User: The target is a MaoC family dehydratase from Actinomycetes: MKRYARPELLVDEAGGQLGVSDWRPVTQRLVDEFAALTGDRQWIHTDPSRAAASPFGGTIAHGFLIASLVPSLLDEVVTVDGCVLVLNKGVERLSFDAAVPTGSRIRARIGVASARRRPRGYVECVYSSAIEVDGTADAACTMLVRYLYQAATGAAGS

The starting binder is a nanobody: EVQLQASGGGLVQAGGSLRLSCAASGRTSSLYVTAWFRQAPGKEREFVTAINLETGGASYTDSVKGRFTISRDNAKNTVYLEMNSLKPEDTAVYYCATSTRIPYGFGTDEDEYDYWGQGTQVTVSS

Co-folded model of the target and the binder:
């Protein structure tokens, strides 16, 4: 876990690696809840019998479910204090390169692609995220995620 | 660090049968899906079939359904393709390929496979 007293300190991390999250299970219950929430009920996610008969060997997580987990996995790697607001401003270069079988475990490998100060006390940080699946060599999902931090009123300057 | 050896090809009369083998060696504990592709003279290489090595779940291209059966023997790290009712249009070099991940598109795209065997020739005479 990397801890920063204020968002400005992220600027020094540009180009570096911050670490990896803990392993997190991707359960069928989680996948079913995401399917119900979003309306994406395709059989590859929700029909265990049919999915098991396919080369998937069982149901797989939605790619967008895996991408949506990145902020909470990132929170296991980095904590930024002294913020009144944290926003996800964008996602770039999102790629789904392998299926994530239900019942597998995932983790996020997190780095800082860039970070810079912005006007009016904001800090922009672009994190790199590679989702790893336990038992495989390559990342299943990669992306750049742009965060915008607003420092809390009364936080110490520099 | 995985090597695949495809074998079992040969010359057979139309209506005949062949059994192809794809033996894996090296770091085989990380393999998830194995597939067969084929390339006829003057044509692009095409998907034939794939199998999930853990579960045996499989898919087939339409032209071989009911005639070809893919199977695995995990104790021998070998995948088999049983080809029956062979037709002259099945004549091709057959390639096996394997992946360290579950391919996202049912494994029909060549780019989803990490390791490839040398081909084995199947010739079906009329």
């Amino acid at each position: 876990m990397k801890r920063y007293a204020r968002p400005e300190l992220l600027v020094d991390e540009a180009g570096g690696q911050l670490g990896v999250s803990d392993w997190r299970p991707v359960t069928q219950r989680l996948v079913d809840e995401f399917a119900a929430l979003t309306g994406d009920r395709q059989w590859i996610h929700t029909d265990p019998s049919r999915a098991a008969a396919s080369p998937f060997g069982g149901t797989i997580a939605h790619g967008f479910l895996i991408a949506s987990l990145v902020p909470s996995l990132l929170d296991e790697v980095v904590t930024v204090d002294g913020c009144v607001l944290v926003l996800n401003k964008g996602v770039e270069r999102l790629s789904f390169d392998a299926a994530v079988p239900t019942g597998s475990r995932i983790r996020a490998r997190i780095g800082v692609a860039s970070a810079r100060r912005r006007p009016r006390g904001y800090v922009e940080c672009v994190y790199s995220s590679a989702i790893e699946v336990d038992g495989t060599a390559d990342a299943a999902c990669t992306m750049l995620v742009r965060y915008l931090y607003q420092a809390a009123t009364g936080a110490a300057g520099s | 660090e995985v090597q695949l050896q495809a074998s079992g090809g040969g010359l057979v009369q139309a209506g005949g049968s062949l059994r192809l083998s794809c033996a894996a060696s090296g770091r085989t504990s990380s393999l998830y899906v194995t597939a067969w592709f084929r390339q006829a003279p003057g044509k692009e290489r095409e998907f034939v079939t794939a199998i999930n090595l853990e579960t045996g779940g499989a898919s087939y291209t339409d032209s071989v359904k009911g005639r070809f059966t893919i199977s695995r023997d995990n104790a021998k790290n070998t995948v088999y393709l049983e080809m029956n009712s062979l037709k002259p249009e099945d004549t091709a070099v057959y390639y096996c390929a394997t992946s360290t991940r579950i391919p996202y598109g049912f494994g029909t795209d060549e780019d989803e496979y990490d390791y490839w065997g040398q081909g084995t020739q199947v010739t079906v005479s009329s």

With each chain numbered sequentially, where do they meet?

Advisor: The binder's CDR2 lies against the target's Ala53 to Gly57, CDR3 reaches Trp43, Phe56 and Phe96 to Ala99, and CDR1 touches Thr136. All structures and binding outcomes here are predicted rather than measured.

User: Each trial mutates the running best. What does A50G do?

Advisor: Binder Ala50 rests against target Pro55. The calculation strongly disfavors glycine, and no reliable pose emerges. Losing the methyl probably removes packing and loosens the backbone.

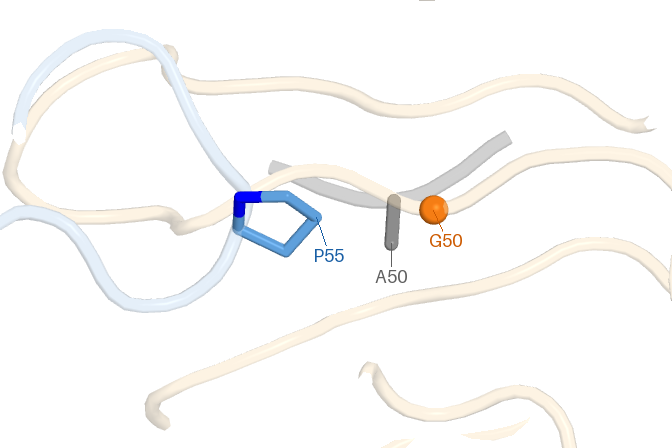
A50G beside target Pro55, with old side chains gray, new ones orange and target residues blue. Only one of the repeated predictions is pictured each time, with dashes for its possible hydrogen bonds; some don't hold up in repeat predictions, and the text doesn't count them.

User: What about N52Y, R101E and F106K?

Advisor: Binder Asn52 hydrogen-bonds to the target backbone at Pro55 and Phe56, Arg101 does so at Asp97, and Phe106 contacts Trp43 and Phe56. The variant is a much poorer predicted binder, with uncertain placement. Crowding, charge reversal or lost aromatic packing could each be responsible.

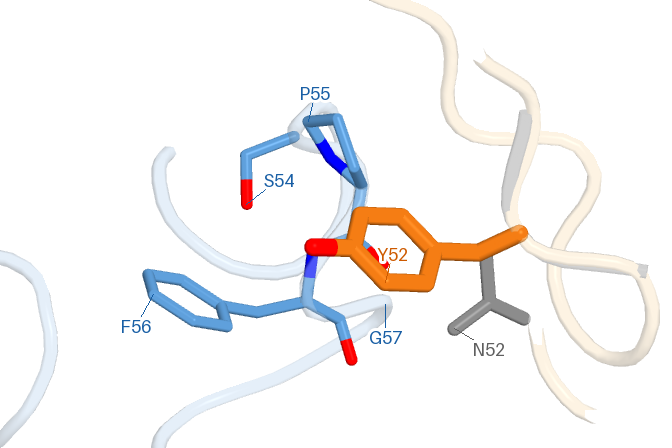
N52Y, overlaid on the earlier pose, near target Ser54 to Gly57.

User: And A58D, T100L and Y104F?

Advisor: Binder Ala58 makes a backbone hydrogen bond with target Ala53, Thr100 grazes Asp138, and Tyr104 lies against Phe96, Ala98 and Ala99. The predicted effect is negative. No dependable pose shows whether the added charge, larger side chain or missing hydroxyl matters.

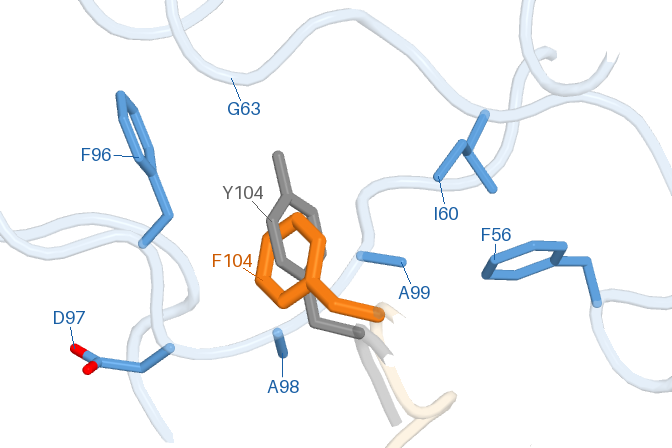
Y104F among target Phe56, Ile60, Gly63 and Phe96 to Ala99.

User: How do I102T, Y104T and F106G fare?

Advisor: Binder Ile102 contacts target Phe56 and Ala99 and pairs backbones with Ala99, while Tyr104 and Phe106 supply aromatic packing. The modelled interface deteriorates sharply, leaving the pose unresolved. Shrinking all three probably strips away too much nonpolar surface.

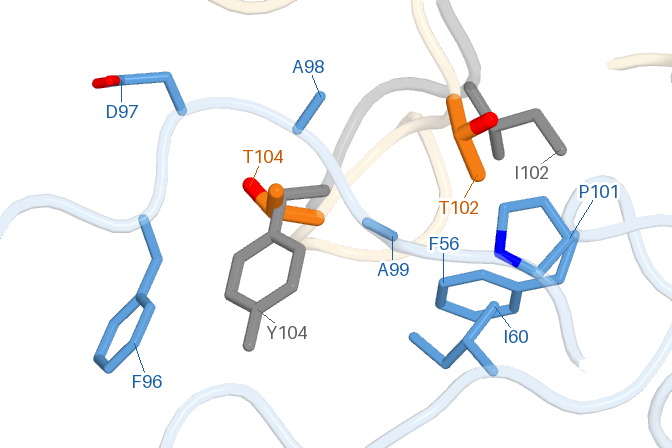
Y104T and I102T near target Phe56, Ile60, Phe96 and Ala99.

User: What about A58I alone?

Advisor: Binder Ala58 holds target Ala53 through its backbone. Isoleucine is disfavored by the calculation and gives no trustworthy pose. A bulky hydrocarbon may fit badly where the backbones approach.

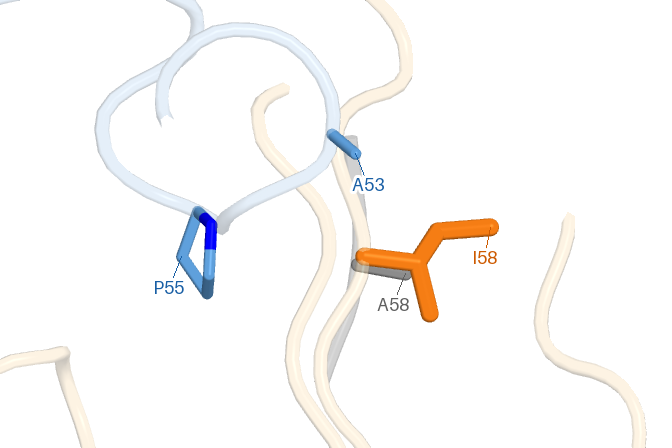
A58I beside target Ala53 and Pro55.

User: And Y32R, N52S and I102Y?

Advisor: Binder Tyr32 leans on target Thr136, Asn52 bonds to Pro55 and Phe56, and Ile102 touches Phe56 and Ala99. This is a poorer predicted binder, with no settled pose. Serine may be too short for asparagine's bonds, though no mutation is isolated.

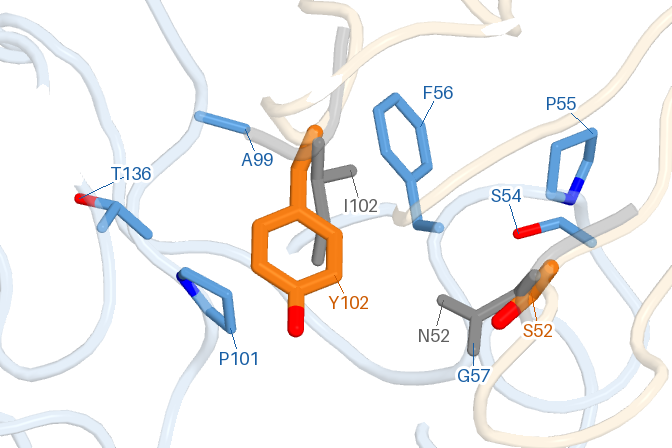
I102Y and N52S near target Pro55, Phe56, Ala99 and Pro101.

User: What happens with S59T, Y104H and F106S?

Advisor: Binder Ser59 touches target Pro55, Tyr104 covers Phe96, Ala98 and Ala99, and Phe106 meets Trp43 and Phe56. The predicted effect is strongly negative, and the placement is unreliable. Smaller, more polar replacements for the aromatics plausibly suit these nonpolar surfaces badly.

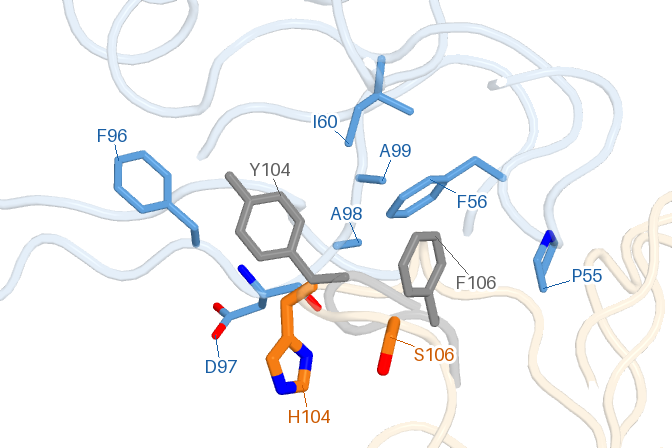
Y104H and F106S, overlaid on the earlier pose, near target Phe56 and Phe96.

User: How about L53P, A58T and G107F?

Advisor: Binder Leu53 and Gly107 have no consistent target contact, and Ala58 pairs backbones with target Ala53. The modelled interface improves greatly, making this the running best.

Binder Pro53 still has no regular partner, Thr58 keeps the backbone bond, and Phe107 now packs against target Pro55 and Phe56. That ring-against-ring packing is a likely contributor, although proline could also help by stiffening CDR2.

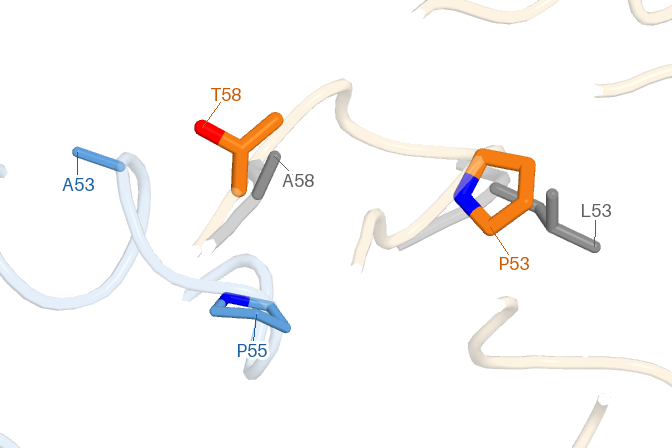
A58T and L53P near target Ala53 and Pro55.

User: With those three carried forward, what does F107H do?

Advisor: Binder Phe107 covers target Pro55 and Phe56. Histidine makes a far poorer predicted binder, lacking a reliable pose. This single change suggests that the patch needs a large nonpolar ring.

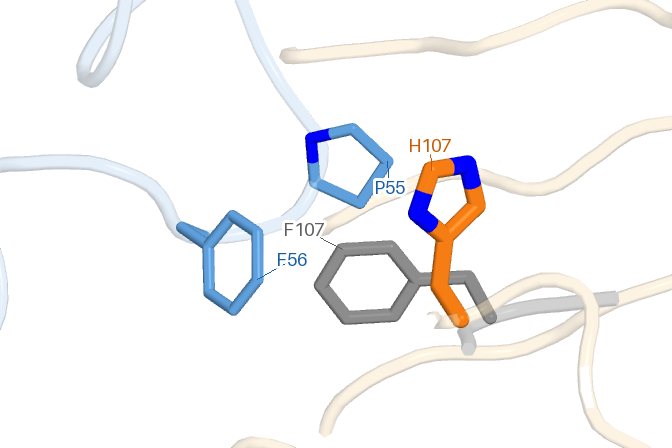
F107H beside target Pro55 and Phe56.

User: And A50V, I102M and F107V?

Advisor: Binder Ala50 now only brushes target Pro55, Ile102 contacts Phe56 and Ala99, and Phe107 contacts Pro55 and Phe56. The calculation heavily disfavors the set, and the pose is uncertain. All three remain nonpolar, so shape probably matters too.

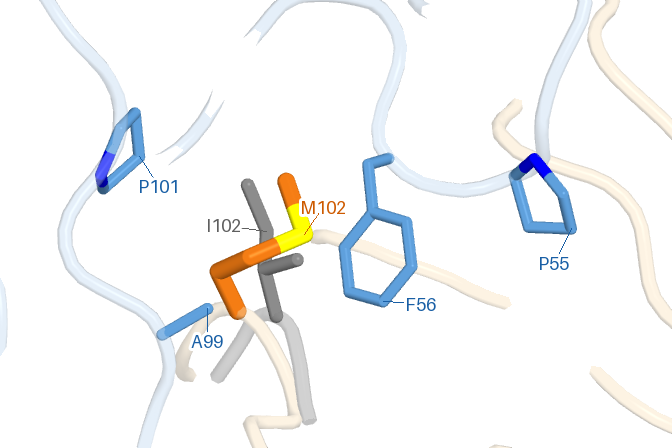
I102M near target Pro55, Phe56, Ala99 and Pro101.

User: What about N52L?

Advisor: In the running best, binder Asn52 touches target Pro55 and hydrogen-bonds to its backbone. The predicted effect is large and negative, with no credible pose. Leucine is similar in size but cannot make that bond, which likely explains the loss.

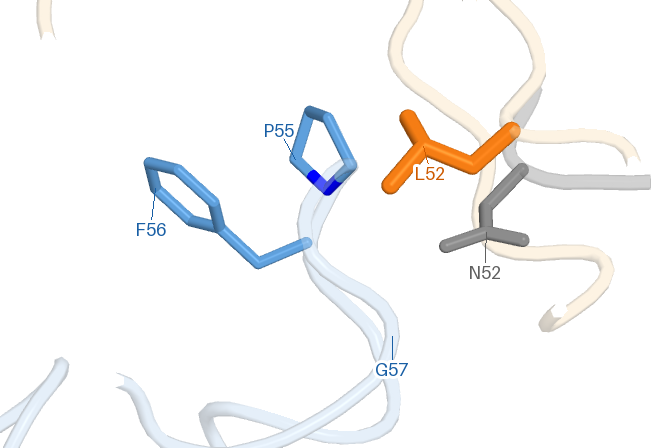
N52L beside target Pro55, Phe56 and Gly57.

User: How do Y32H, R101L and Y104W compare?

Advisor: Binder Tyr32 touches target Thr136 and now bonds to the Gly135 backbone, while Arg101 rests on Ala98. Tyr104 now also reaches Ile60 and Gly63, hydrogen-bonding to the latter's backbone. The modelled interface deteriorates severely.

Binder His32 loses steady contact. Leu101 keeps target Ala98 and adds Thr136 and Asp138, and Trp104 keeps most of the packing but loses Gly63. The extra contacts apparently cannot make up for the lost hydrogen bonds.

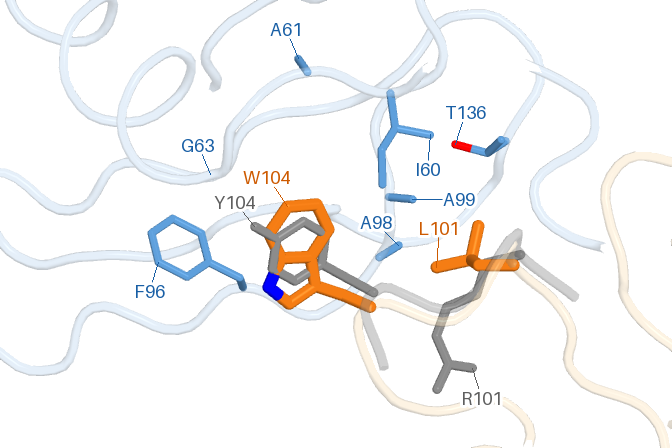
Y104W and R101L near target Ile60, Phe96, Ala98 and Thr136.

User: And G57R?

Advisor: Binder Gly57 skims target Ala52 to Pro55. Arginine is strongly disfavored by the calculation, leaving no dependable pose. There may be too little room, or the turn may need glycine's flexibility.

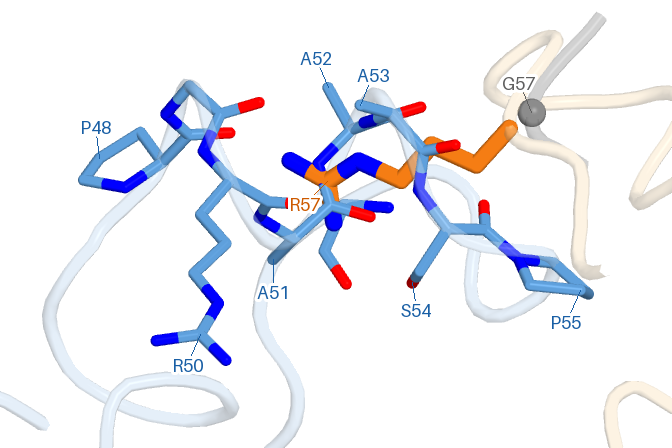
G57R, overlaid on the earlier pose, near target Pro48 to Pro55.

User: What about Y32L, I102Y and Y104M?

Advisor: Binder Tyr32 engages target Gly135 and Thr136, Ile102 meets Phe56 and Ala99, and Tyr104 spans Ile60, Gly63, Phe96, Ala98 and Ala99. The result is a poorer predicted binder.

Binder Leu32 loses consistent contact, and Met104 gives up target Ile60 and Gly63. Tyr102 keeps Phe56 and the backbone bond but shifts its packing from Ala99 to Pro101. Asn52 regains its bond to Phe56, yet the hydrogen bonds lost at 32 and 104 probably count for more.

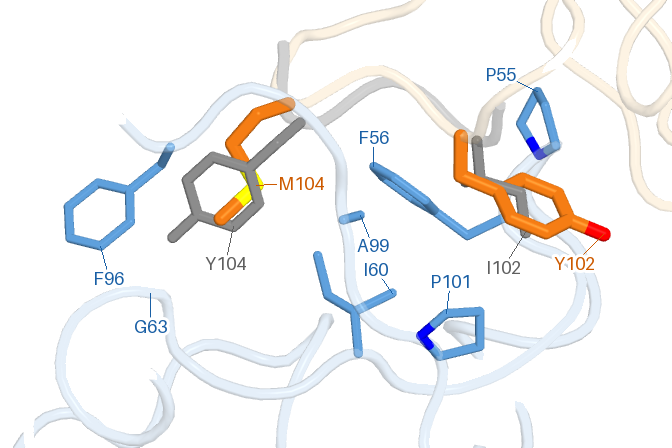
Y104M and I102Y near target Phe56, Ile60, Phe96 and Pro101.

User: And Y32K?

Advisor: Binder Tyr32 touches target Thr136 and bonds to the Gly135 backbone. The calculation favors lysine, which becomes the running best. Lys32 keeps the bond and drops the Thr136 packing, so the ring seems dispensable. The contacts alone don't explain the gain.

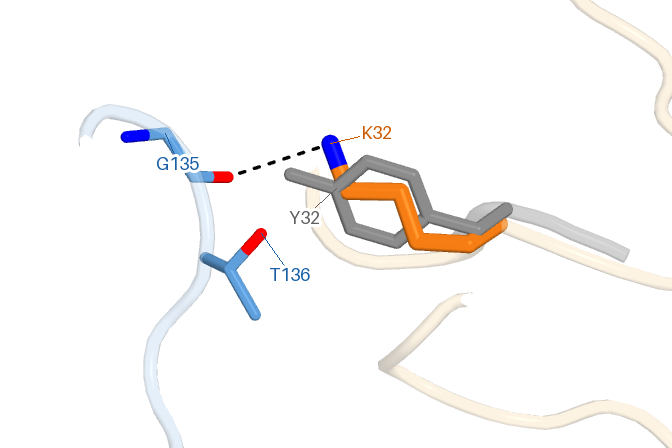
Y32K beside target Gly135 and Thr136.

User: Which design is best overall?

Advisor: The one carrying Y32K, L53P, A58T and G107F, a far better predicted binder than the start, with a confidently modelled interface: EVQLQASGGGLVQAGGSLRLSCAASGRTSSLKVTAWFRQAPGKEREFVTAINPETGGTSYTDSVKGRFTISRDNAKNTVYLEMNSLKPEDTAVYYCATSTRIPYGFFTDEDEYDYWGQGTQVTVSS

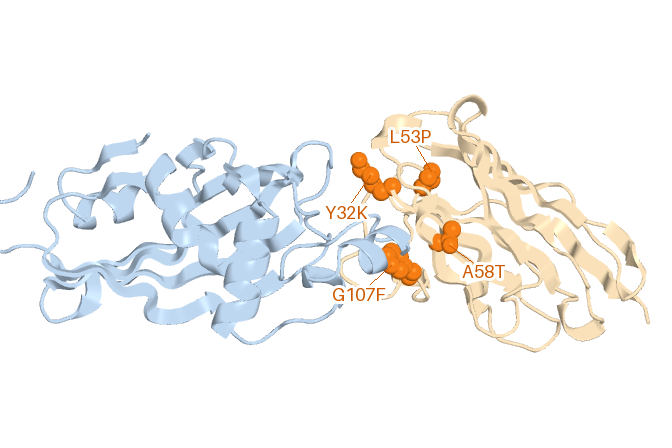
The final complex, with the target pale blue, the binder pale orange and mutated side chains as orange spheres.

User: What does this target want from a binder?

Advisor: The predictions favor nonpolar packing combined with hydrogen bonds to the target's backbone. For packing, they favor binder Phe107 on target Pro55 and Phe56, Ile102 on Phe56 and Ala99, and Tyr104 against Ile60, Phe96, Ala98 and Ala99. For hydrogen bonds, binder Lys32 reaches target Gly135, Asn52 reaches Pro55, Arg101 reaches Asp97 and Tyr104 reaches Gly63, while Thr58 and Ile102 pair backbones with Ala53 and Ala99.

Single mutations argue against glycine at binder position 50, leucine at 52, arginine at 57, isoleucine at 58 and histidine at 107. Replacing Arg101, Ile102 or Tyr104 also looks unfavorable, but that evidence comes only from combined mutations.